Editing a nanobody against a Bradyrhizobium PDZ domain-containing protein

The target is a PDZ domain-containing protein from an unclassified Bradyrhizobium: MPTPGIAIVAASEAVAARLGTEGLIVVRTAPGSPAERAGIRGVDLSSGTLGDVITAADGKLVRRLSDLTDRIEQIGIGKPVRLSLRCEGGARDADVDIGRAH

The starting nanobody, numbered sequentially rather than by an antibody scheme, is: QVQLQESGGGLVQPGGSLRLSCAASGLTSSKSFMGWFRQAPGKEREFVAMILPELGLTDYADSVKGRFTISRDNGKNTVYLQMDSLKPEDTAVYYCAARDAVKPTSGSSPPKFSWGQGTQVTVSS

In silico complex, binder last:
């Protein structure tokens, strides 16, 4: 059975806390993934920039990866999840299509 | 105030090696991007390497991958660039750069890199 996902690599909760961040730091997105297509950004070392921080999914707080993946599993493949994101330029929302996590 | 001091530059033959060091003061320990840029005469400053140990991440410019290695000492604000298999094209002033790892917040100005004064690396026969 395919596992639903949006294909991100995220920092652990412990790492996010050490960086003073509440939420799920996106380290990178997979090329061609739903997260990349939705404009979600990972860490850019060449500019010294942390990636987007996922703070909520469908209005429910996200503090750790399981908060996100549990919500995604409840929604299922082929439907969107609305992510609340914070970045250096402020906050935004993004609708991300849920695909297969192989 | 962040202050960065490079050392280890010099003249070396092609194929040789150098190790650059950068000592930082005024940085929070492991919460900082630290790395190296370089600028050859008549060219723009270009990215060479960066490390953020908290995330276990390093990155390199394509032109130096496999030849240069960035590292940072544990618990100290010192970053190193080991440069092996040096080529004349690596000739440049090498600048240490550091930036606090900035959590995204609404309305905050983006932090800027702090820069050292540079150390000359010359690769010549």
């Amino acid at each position: 059975m395919p596992t639903p996902g949006i294909a991100i690599v995220a920092a652990s909760e412990a790492v996010a806390a050490r960086l003073g961040t509440e939420g799920l730091i996106v380290v990178r997105t997979a090329p061609g993934s739903p997260a990349e297509r939705a404009g979600i950004r990972g860490v850019d070392l060449s500019s010294g920039t942390l990636g987007d921080v996922i703070t909520a999914a469908d209005g429910k707080l996200v503090r750790r990866l399981s908060d996100l993946t549990d919500r995604i599993e409840q929604i299922g493949i082929g439907k969107p999840v609305r992510l609340s994101l914070r970045c250096e330029g402020g906050a935004r929302d993004a609708d991300v299509d849920i695909g297969r996590a192989h | 105030q962040v202050q960065l001091q490079e050392s280890g530059g010099g003249l070396v033959q092609p194929g040789g090696s150098l190790r650059l060091s950068c000592a930082a003061s005024g940085l929070t320990s492991s919460k900082s991007f630290m790395g190296w840029f370089r600028q050859a005469p008549g060219k723009e400053r270009e990215f060479v390497a960066m490390i953020l140990p908290e995330l276990g991440l390093t990155d390199y410019a394509d032109s130096v991958k496999g030849r240069f290695t960035i590292s940072r000492d544990n618990g100290k604000n010192t970053v190193y660039l080991q440069m092996d298999s040096l080529k004349p094209e690596d000739t440049a002033v090498y600048y240490c750069a550091a930036r606090d790892a900035v959590k995204p917040t609404s309305g905050s100005s983006p932090p800027k890199f702090s820069w050292g004064q540079g150390t000359q690396v010359t690769v010549s026969s």

All structures and binding outcomes here are computed, not measured.

Step 1. What does Phe33Leu + Met50Phe do to the starting nanobody, the first parent sequence? Phe33 in CDR1 lies against target Val43, Leu45, Gly48, Thr49 and Leu50, and Met50 in CDR2 meets target Leu45.

Prediction: The modelled interface deteriorates sharply, leaving no reliable pose. Leucine may underfill the ring's space, or phenylalanine may crowd position 50.

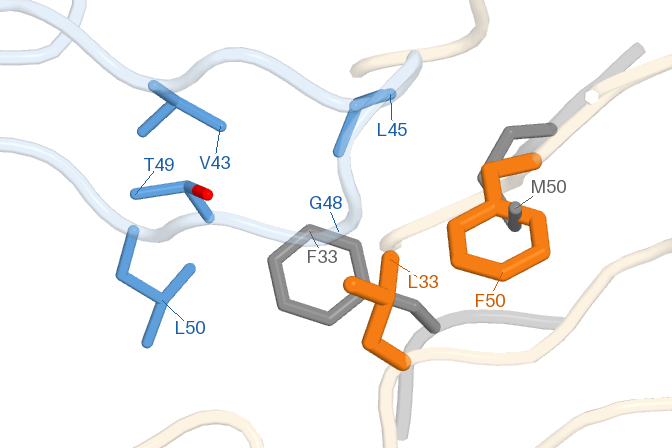
Phe33Leu + Met50Phe near target Val43, Leu45 and Leu50, with old side chains gray, new ones orange and target residues blue. The close-ups each come from a single predicted structure, whose polar contacts are dashed; a bond that most other predictions lack is treated as absent in the text.

Step 2. How does Arg99Tyr fare? In CDR3, Arg99 hydrogen-bonds to the target backbone at Ser47 and Gly48 and forms a salt bridge with target Glu88.

Prediction: Predicted affinity decreases greatly, and docking becomes uncertain. A rigid, neutral ring probably cannot replace a flexible, positively charged hydrogen-bond donor.

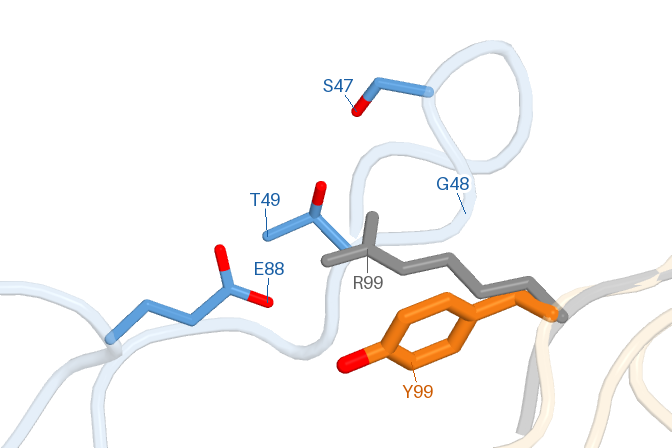
Arg99Tyr, overlaid on the parent pose, beside target Ser47, Gly48 and Glu88.

Step 3. What follows from Phe33Leu + Phe113Asn? Phe33 covers the target's Val43 to Leu50 stretch, while Phe113 in CDR3 rests on target Ser47.

Prediction: The variant is predicted to bind worse and has no dependable placement. Both losses involving Leu33 suggest that this ring matters, though neither isolates it.

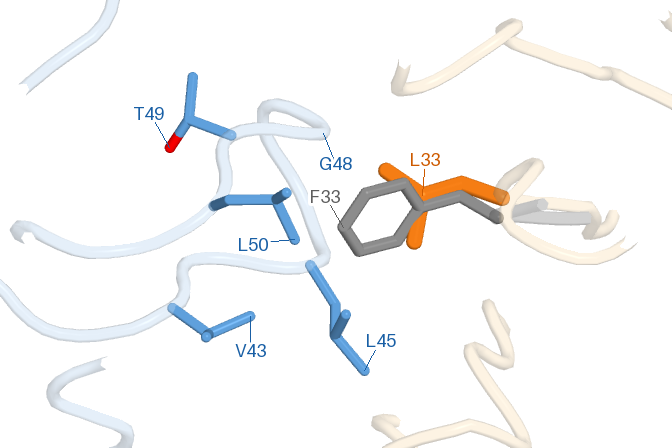
Phe33Leu beside target Val43, Leu45, Gly48, Thr49 and Leu50.

Step 4. What about Leu55Val + Pro110Ala? Leu55 in CDR2 touches Val15 and Leu19 on a target helix, and Pro110 in CDR3 grazes target Glu88.

Prediction: Predicted binding is reduced, with the pose unresolved. Valine may fall short of the helix, or losing proline may loosen CDR3.

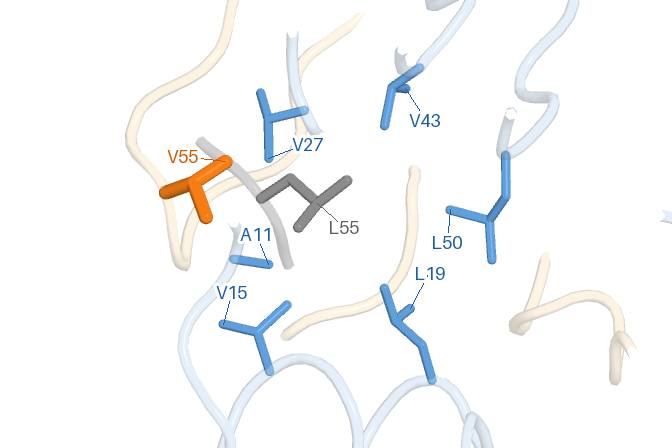
Leu55Val near target Ala11, Val15 and Leu19.

Step 5. How does the design respond to Met50Ile + Ala101Asn? Met50 contacts target Leu45, and Ala101 in CDR3 brushes target Leu19 and Leu50.

Prediction: The predicted effect is negative, and no clear pose emerges. Branched isoleucine may fit less easily than methionine, or polar asparagine may sit poorly among leucines.

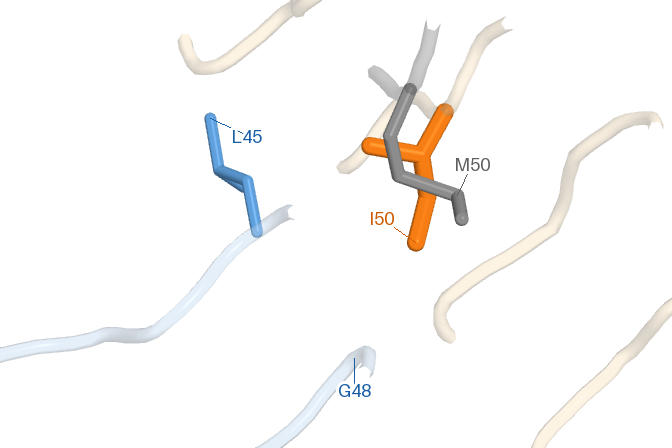
Met50Ile beside target Leu45 and Gly48.

Step 6. What does Glu54Ala do alone? Glu54 in CDR2 makes a salt bridge with target Arg18 and leans on target Leu19.

Prediction: Predicted binding is greatly reduced, and the nanobody's placement is unclear. In this parent sequence, the charge pair may help hold CDR2 in position.

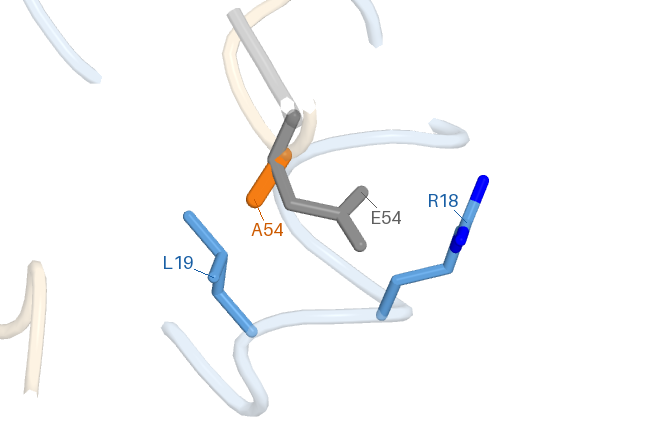
Glu54Ala beside target Arg18 and Leu19.

Step 7. What comes of Leu57Phe + Pro110Val? Leu57 in CDR2 nestles among target Val27, Val43 and Leu45, while Pro110 skims target Glu88.

Prediction: The predicted effect is strongly negative, with no trustworthy pose. The ring may be too bulky, although the proline replacement could also be responsible.

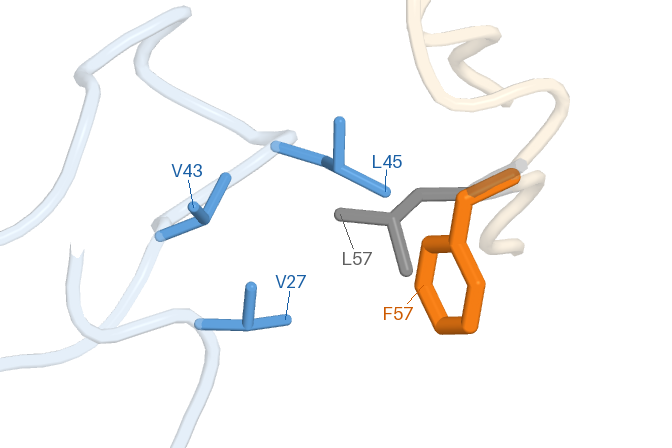
Leu57Phe, overlaid on the parent pose, near target Val27, Val43 and Leu45.

Step 8. How does Arg99Lys + Ser108Thr compare? Arg99 engages target Ser47, Gly48 and Glu88, whereas Ser108 in CDR3 has no lasting target contact.

Prediction: The modelled interface improves, and this becomes the parent sequence. Lys99 keeps the backbone hydrogen bonds to target Ser47 and Gly48, as a flexible cation can, though the Glu88 salt bridge is absent from this model. Thr108 makes no steady contact, so the contacts do not explain the gain.

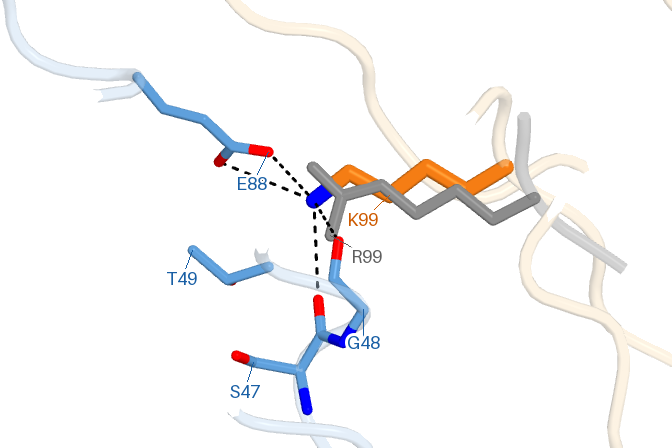
Arg99Lys beside target Ser47, Gly48 and Glu88.

Step 9. What is the effect of Leu52Met + Leu57Val in CDR2? Leu52 lightly touches target Leu45 and Leu50, and Leu57 meets target Val27, Val43 and Leu45.

Prediction: Predicted binding is essentially unchanged, so the parent sequence stays. Met52 reaches target Leu19, but Val57 retains only target Leu45, and binder Leu55 loses target Val15. The gain and losses may cancel.

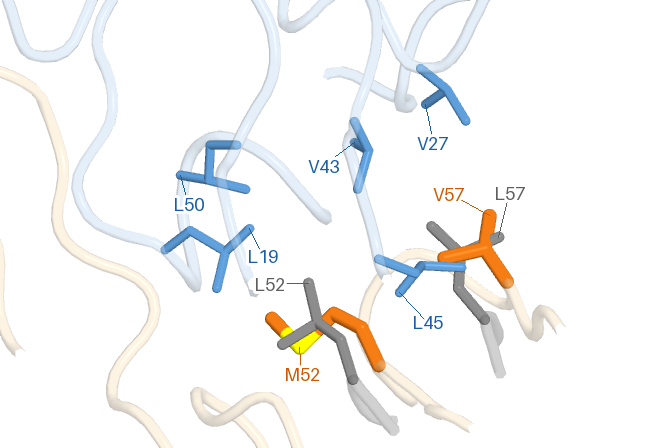
Leu52Met + Leu57Val near target Leu19, Val27, Val43 and Leu45.

Step 10. What happens with Lys103Val + Ser109Glu? Neither original CDR3 residue touches the target consistently.

Prediction: Predicted affinity increases, and both edits are carried forward. Val103 settles against target Leu50, Val53, Arg86 and Cys87, while Glu109 finds no steady partner and binder Phe113 loses target Gly48. A compact hydrophobic side chain plausibly suits this patch better than a cation near Arg86, though the edits are not tested separately.

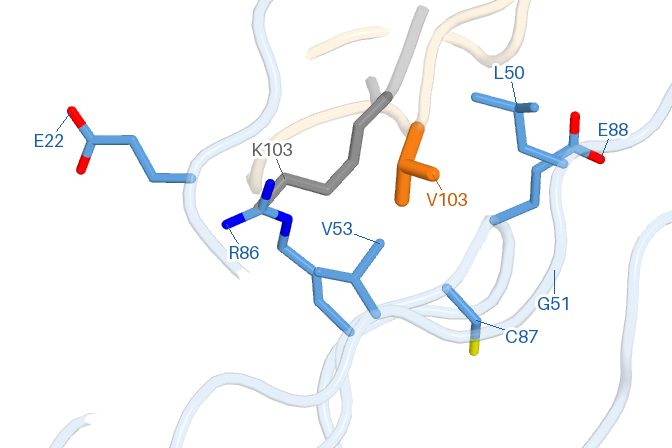
Lys103Val near target Leu50, Val53, Arg86 and Cys87.

Step 11. What does Lys31Ser + Glu54Lys do? Lys31 in CDR1 lies along target Arg18 and Leu19, and Glu54 pairs with that arginine and touches that leucine.

Prediction: This variant is predicted to bind worse. Ser31 only grazes the helix, and Lys54 keeps target Leu19 but brings positive charge close to Arg18. Repulsion and lost packing probably outweigh a contact gained between binder Leu55 and target Leu19.

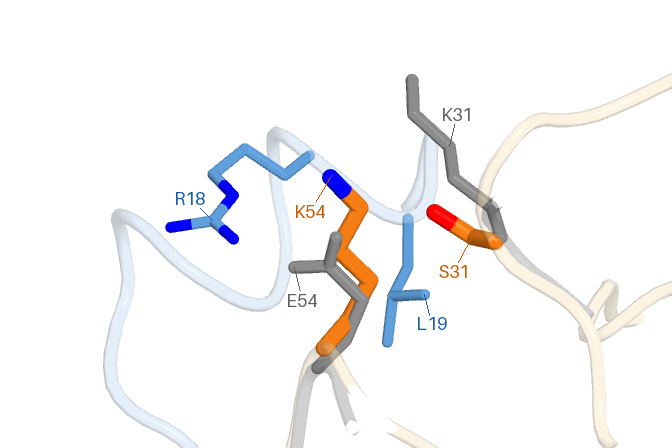
Lys31Ser + Glu54Lys beside target Arg18 and Leu19.

Step 12. How does Lys99Gly + Val103Ile fare? Lys99 bonds to the target backbone at Ser47 and Gly48 and, in the current parent sequence, pairs with target Glu88. Val103 occupies the patch around target Val53.

Prediction: Predicted affinity decreases steeply, and no pose is convincing. Glycine removes the side-chain hydrogen bonds and charge, and isoleucine may also overfill the patch.

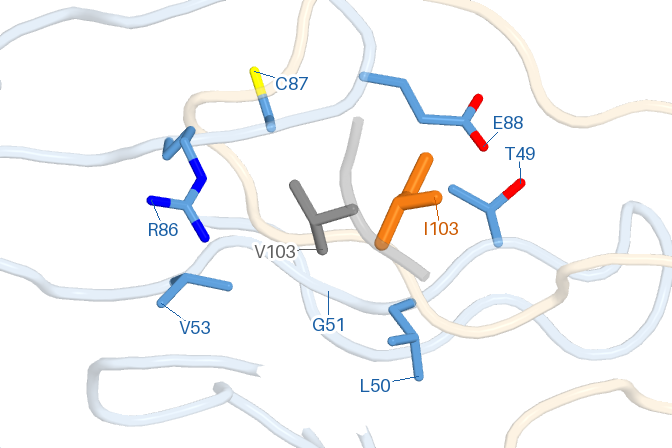
Val103Ile, overlaid on the parent pose, near target Leu50, Val53, Arg86 and Cys87.

Step 13. What does Glu54Ala do in the current parent sequence? Glu54 still pairs with target Arg18 and contacts target Leu19.

Prediction: Predicted binding is improved, and the edit is kept. Ala54 gives up the salt bridge but stays on Leu19, and binder Ala101 now presses against target Leu50. The same edit was a large loss in step 6. Perhaps the remodelled CDR3 now anchors the nanobody well enough to make the charge pair dispensable.

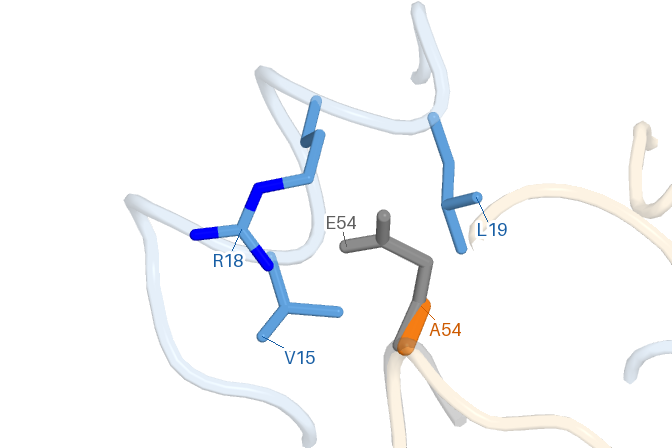
Glu54Ala near target Val15, Arg18 and Leu19.

Step 14. What follows from Val102Ala? This CDR3 valine has only glancing contact with target Leu19 and Leu50.

Prediction: The modelled interface deteriorates badly. Ala102 brushes target Leu19 and Gly20, while binder Lys31 loses target Leu19 and binder Ala101 loses target Leu50. The valine probably braces its neighbours, a role its own light contacts conceal.

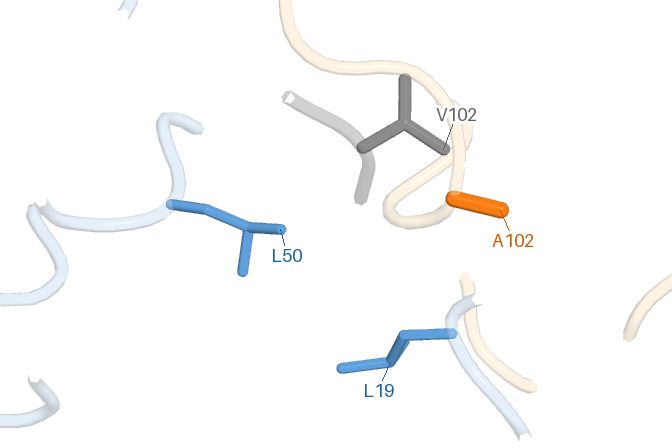
Val102Ala beside target Leu19 and Leu50.

Step 15. What about Ser29Phe + Pro104Ser? Ser29 in CDR1 has no steady target partner. Pro104 in CDR3 makes a backbone hydrogen bond to target Arg86 and rests on target Glu88.

Prediction: The design is predicted to bind much worse, with its position in doubt. Proline may hold the backbone in shape for that bond, though the new ring could also disturb CDR1.

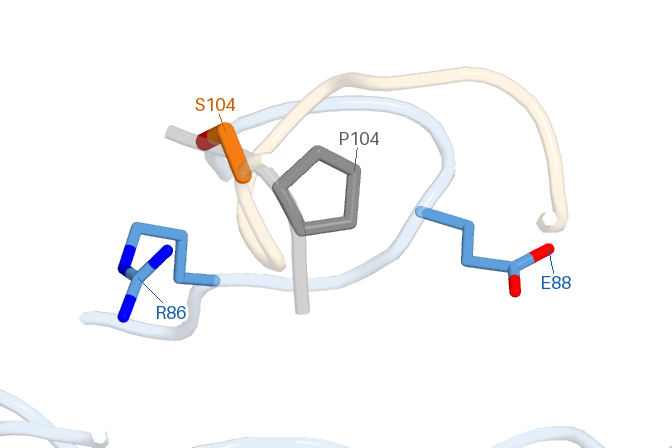
Pro104Ser, overlaid on the parent pose, beside target Arg86 and Glu88.

Step 16. How does Ser30Asp + Ser32Tyr compare? Neither CDR1 serine maintains contact with the target.

Prediction: The predicted effect is roughly neutral, and the edits are not kept. Neither new side chain engages the target steadily, which probably explains the tolerance.

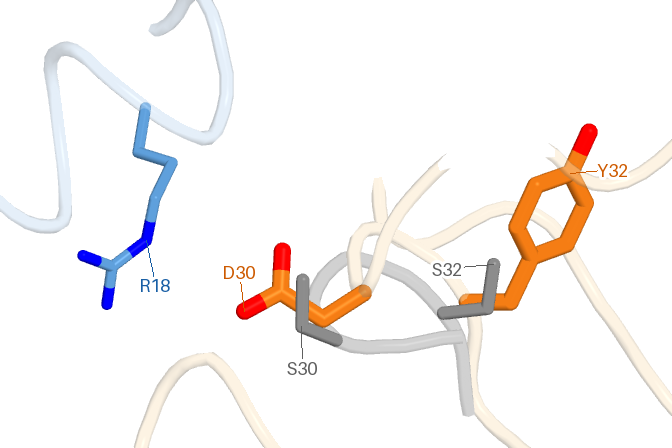
Ser30Asp + Ser32Tyr shown with target Arg18.

Step 17. What comes of Thr105Ser + Gly107Asn in CDR3? Thr105 just reaches target Arg86, and Gly107 has no regular contact.

Prediction: Predicted affinity stays about level, and the parent sequence is retained. Ser105 makes a backbone hydrogen bond to target Arg86 and Asn107 grazes target Gly90, but binder Pro104 loses target Glu88, possibly an even trade.

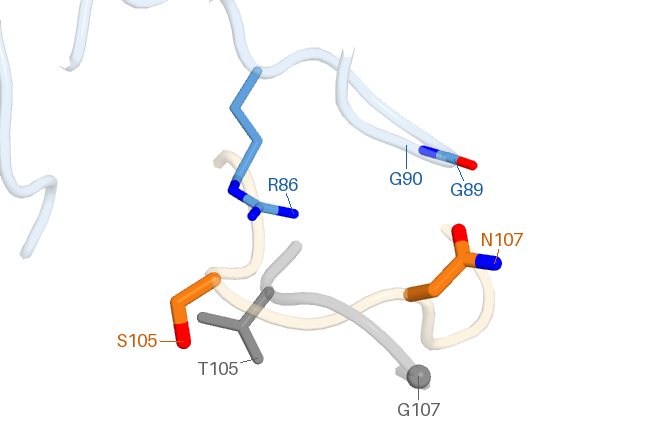
Thr105Ser + Gly107Asn near target Arg86, Gly89 and Gly90.

The best design comes from step 13 and carries Glu54Ala + Arg99Lys + Lys103Val + Ser108Thr + Ser109Glu. It is predicted to bind far better than the starting nanobody, with moderate confidence in the modelled interface.

Its sequence is: QVQLQESGGGLVQPGGSLRLSCAASGLTSSKSFMGWFRQAPGKEREFVAMILPALGLTDYADSVKGRFTISRDNGKNTVYLQMDSLKPEDTAVYYCAAKDAVVPTSGTEPPKFSWGQGTQVTVSS

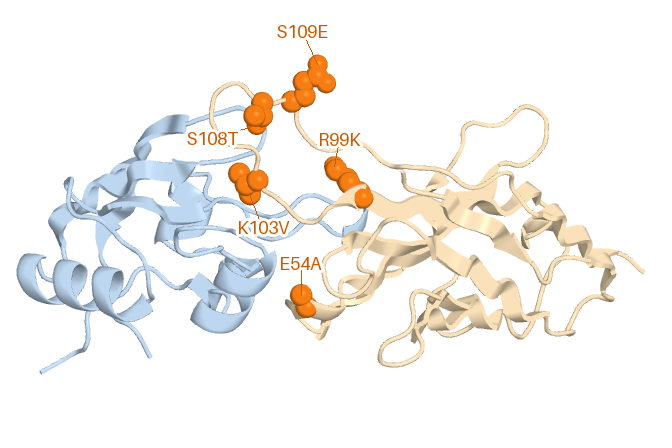
The final complex, with the target pale blue, the binder pale orange and side chains that differ from the start as orange spheres.

The predictions favor hydrophobic cover for the target's Val43 to Leu50 stretch, supplied by binder Phe33, Met50 and Leu57, with binder Lys31 and Leu55 along the nearby helix. They favor a long, positively charged side chain at binder position 99, bonding to the target backbone at Ser47 and Gly48. In the same loop, they favor Val103 against target Leu50, Val53, Arg86 and Cys87, with Val102 as a likely brace and Pro104 bonding through its backbone to target Arg86. At binder position 54, alanine is preferred to glutamate only after the CDR3 edits.

The clearest things to avoid are tyrosine at binder position 99 and alanine at 102. Paired edits also caution against shrinking Phe33 or Leu55, enlarging Leu57 or Val103, putting glycine at 99, replacing Met50, Pro104 or Pro110, and placing positive charge at 54 beside target Arg18.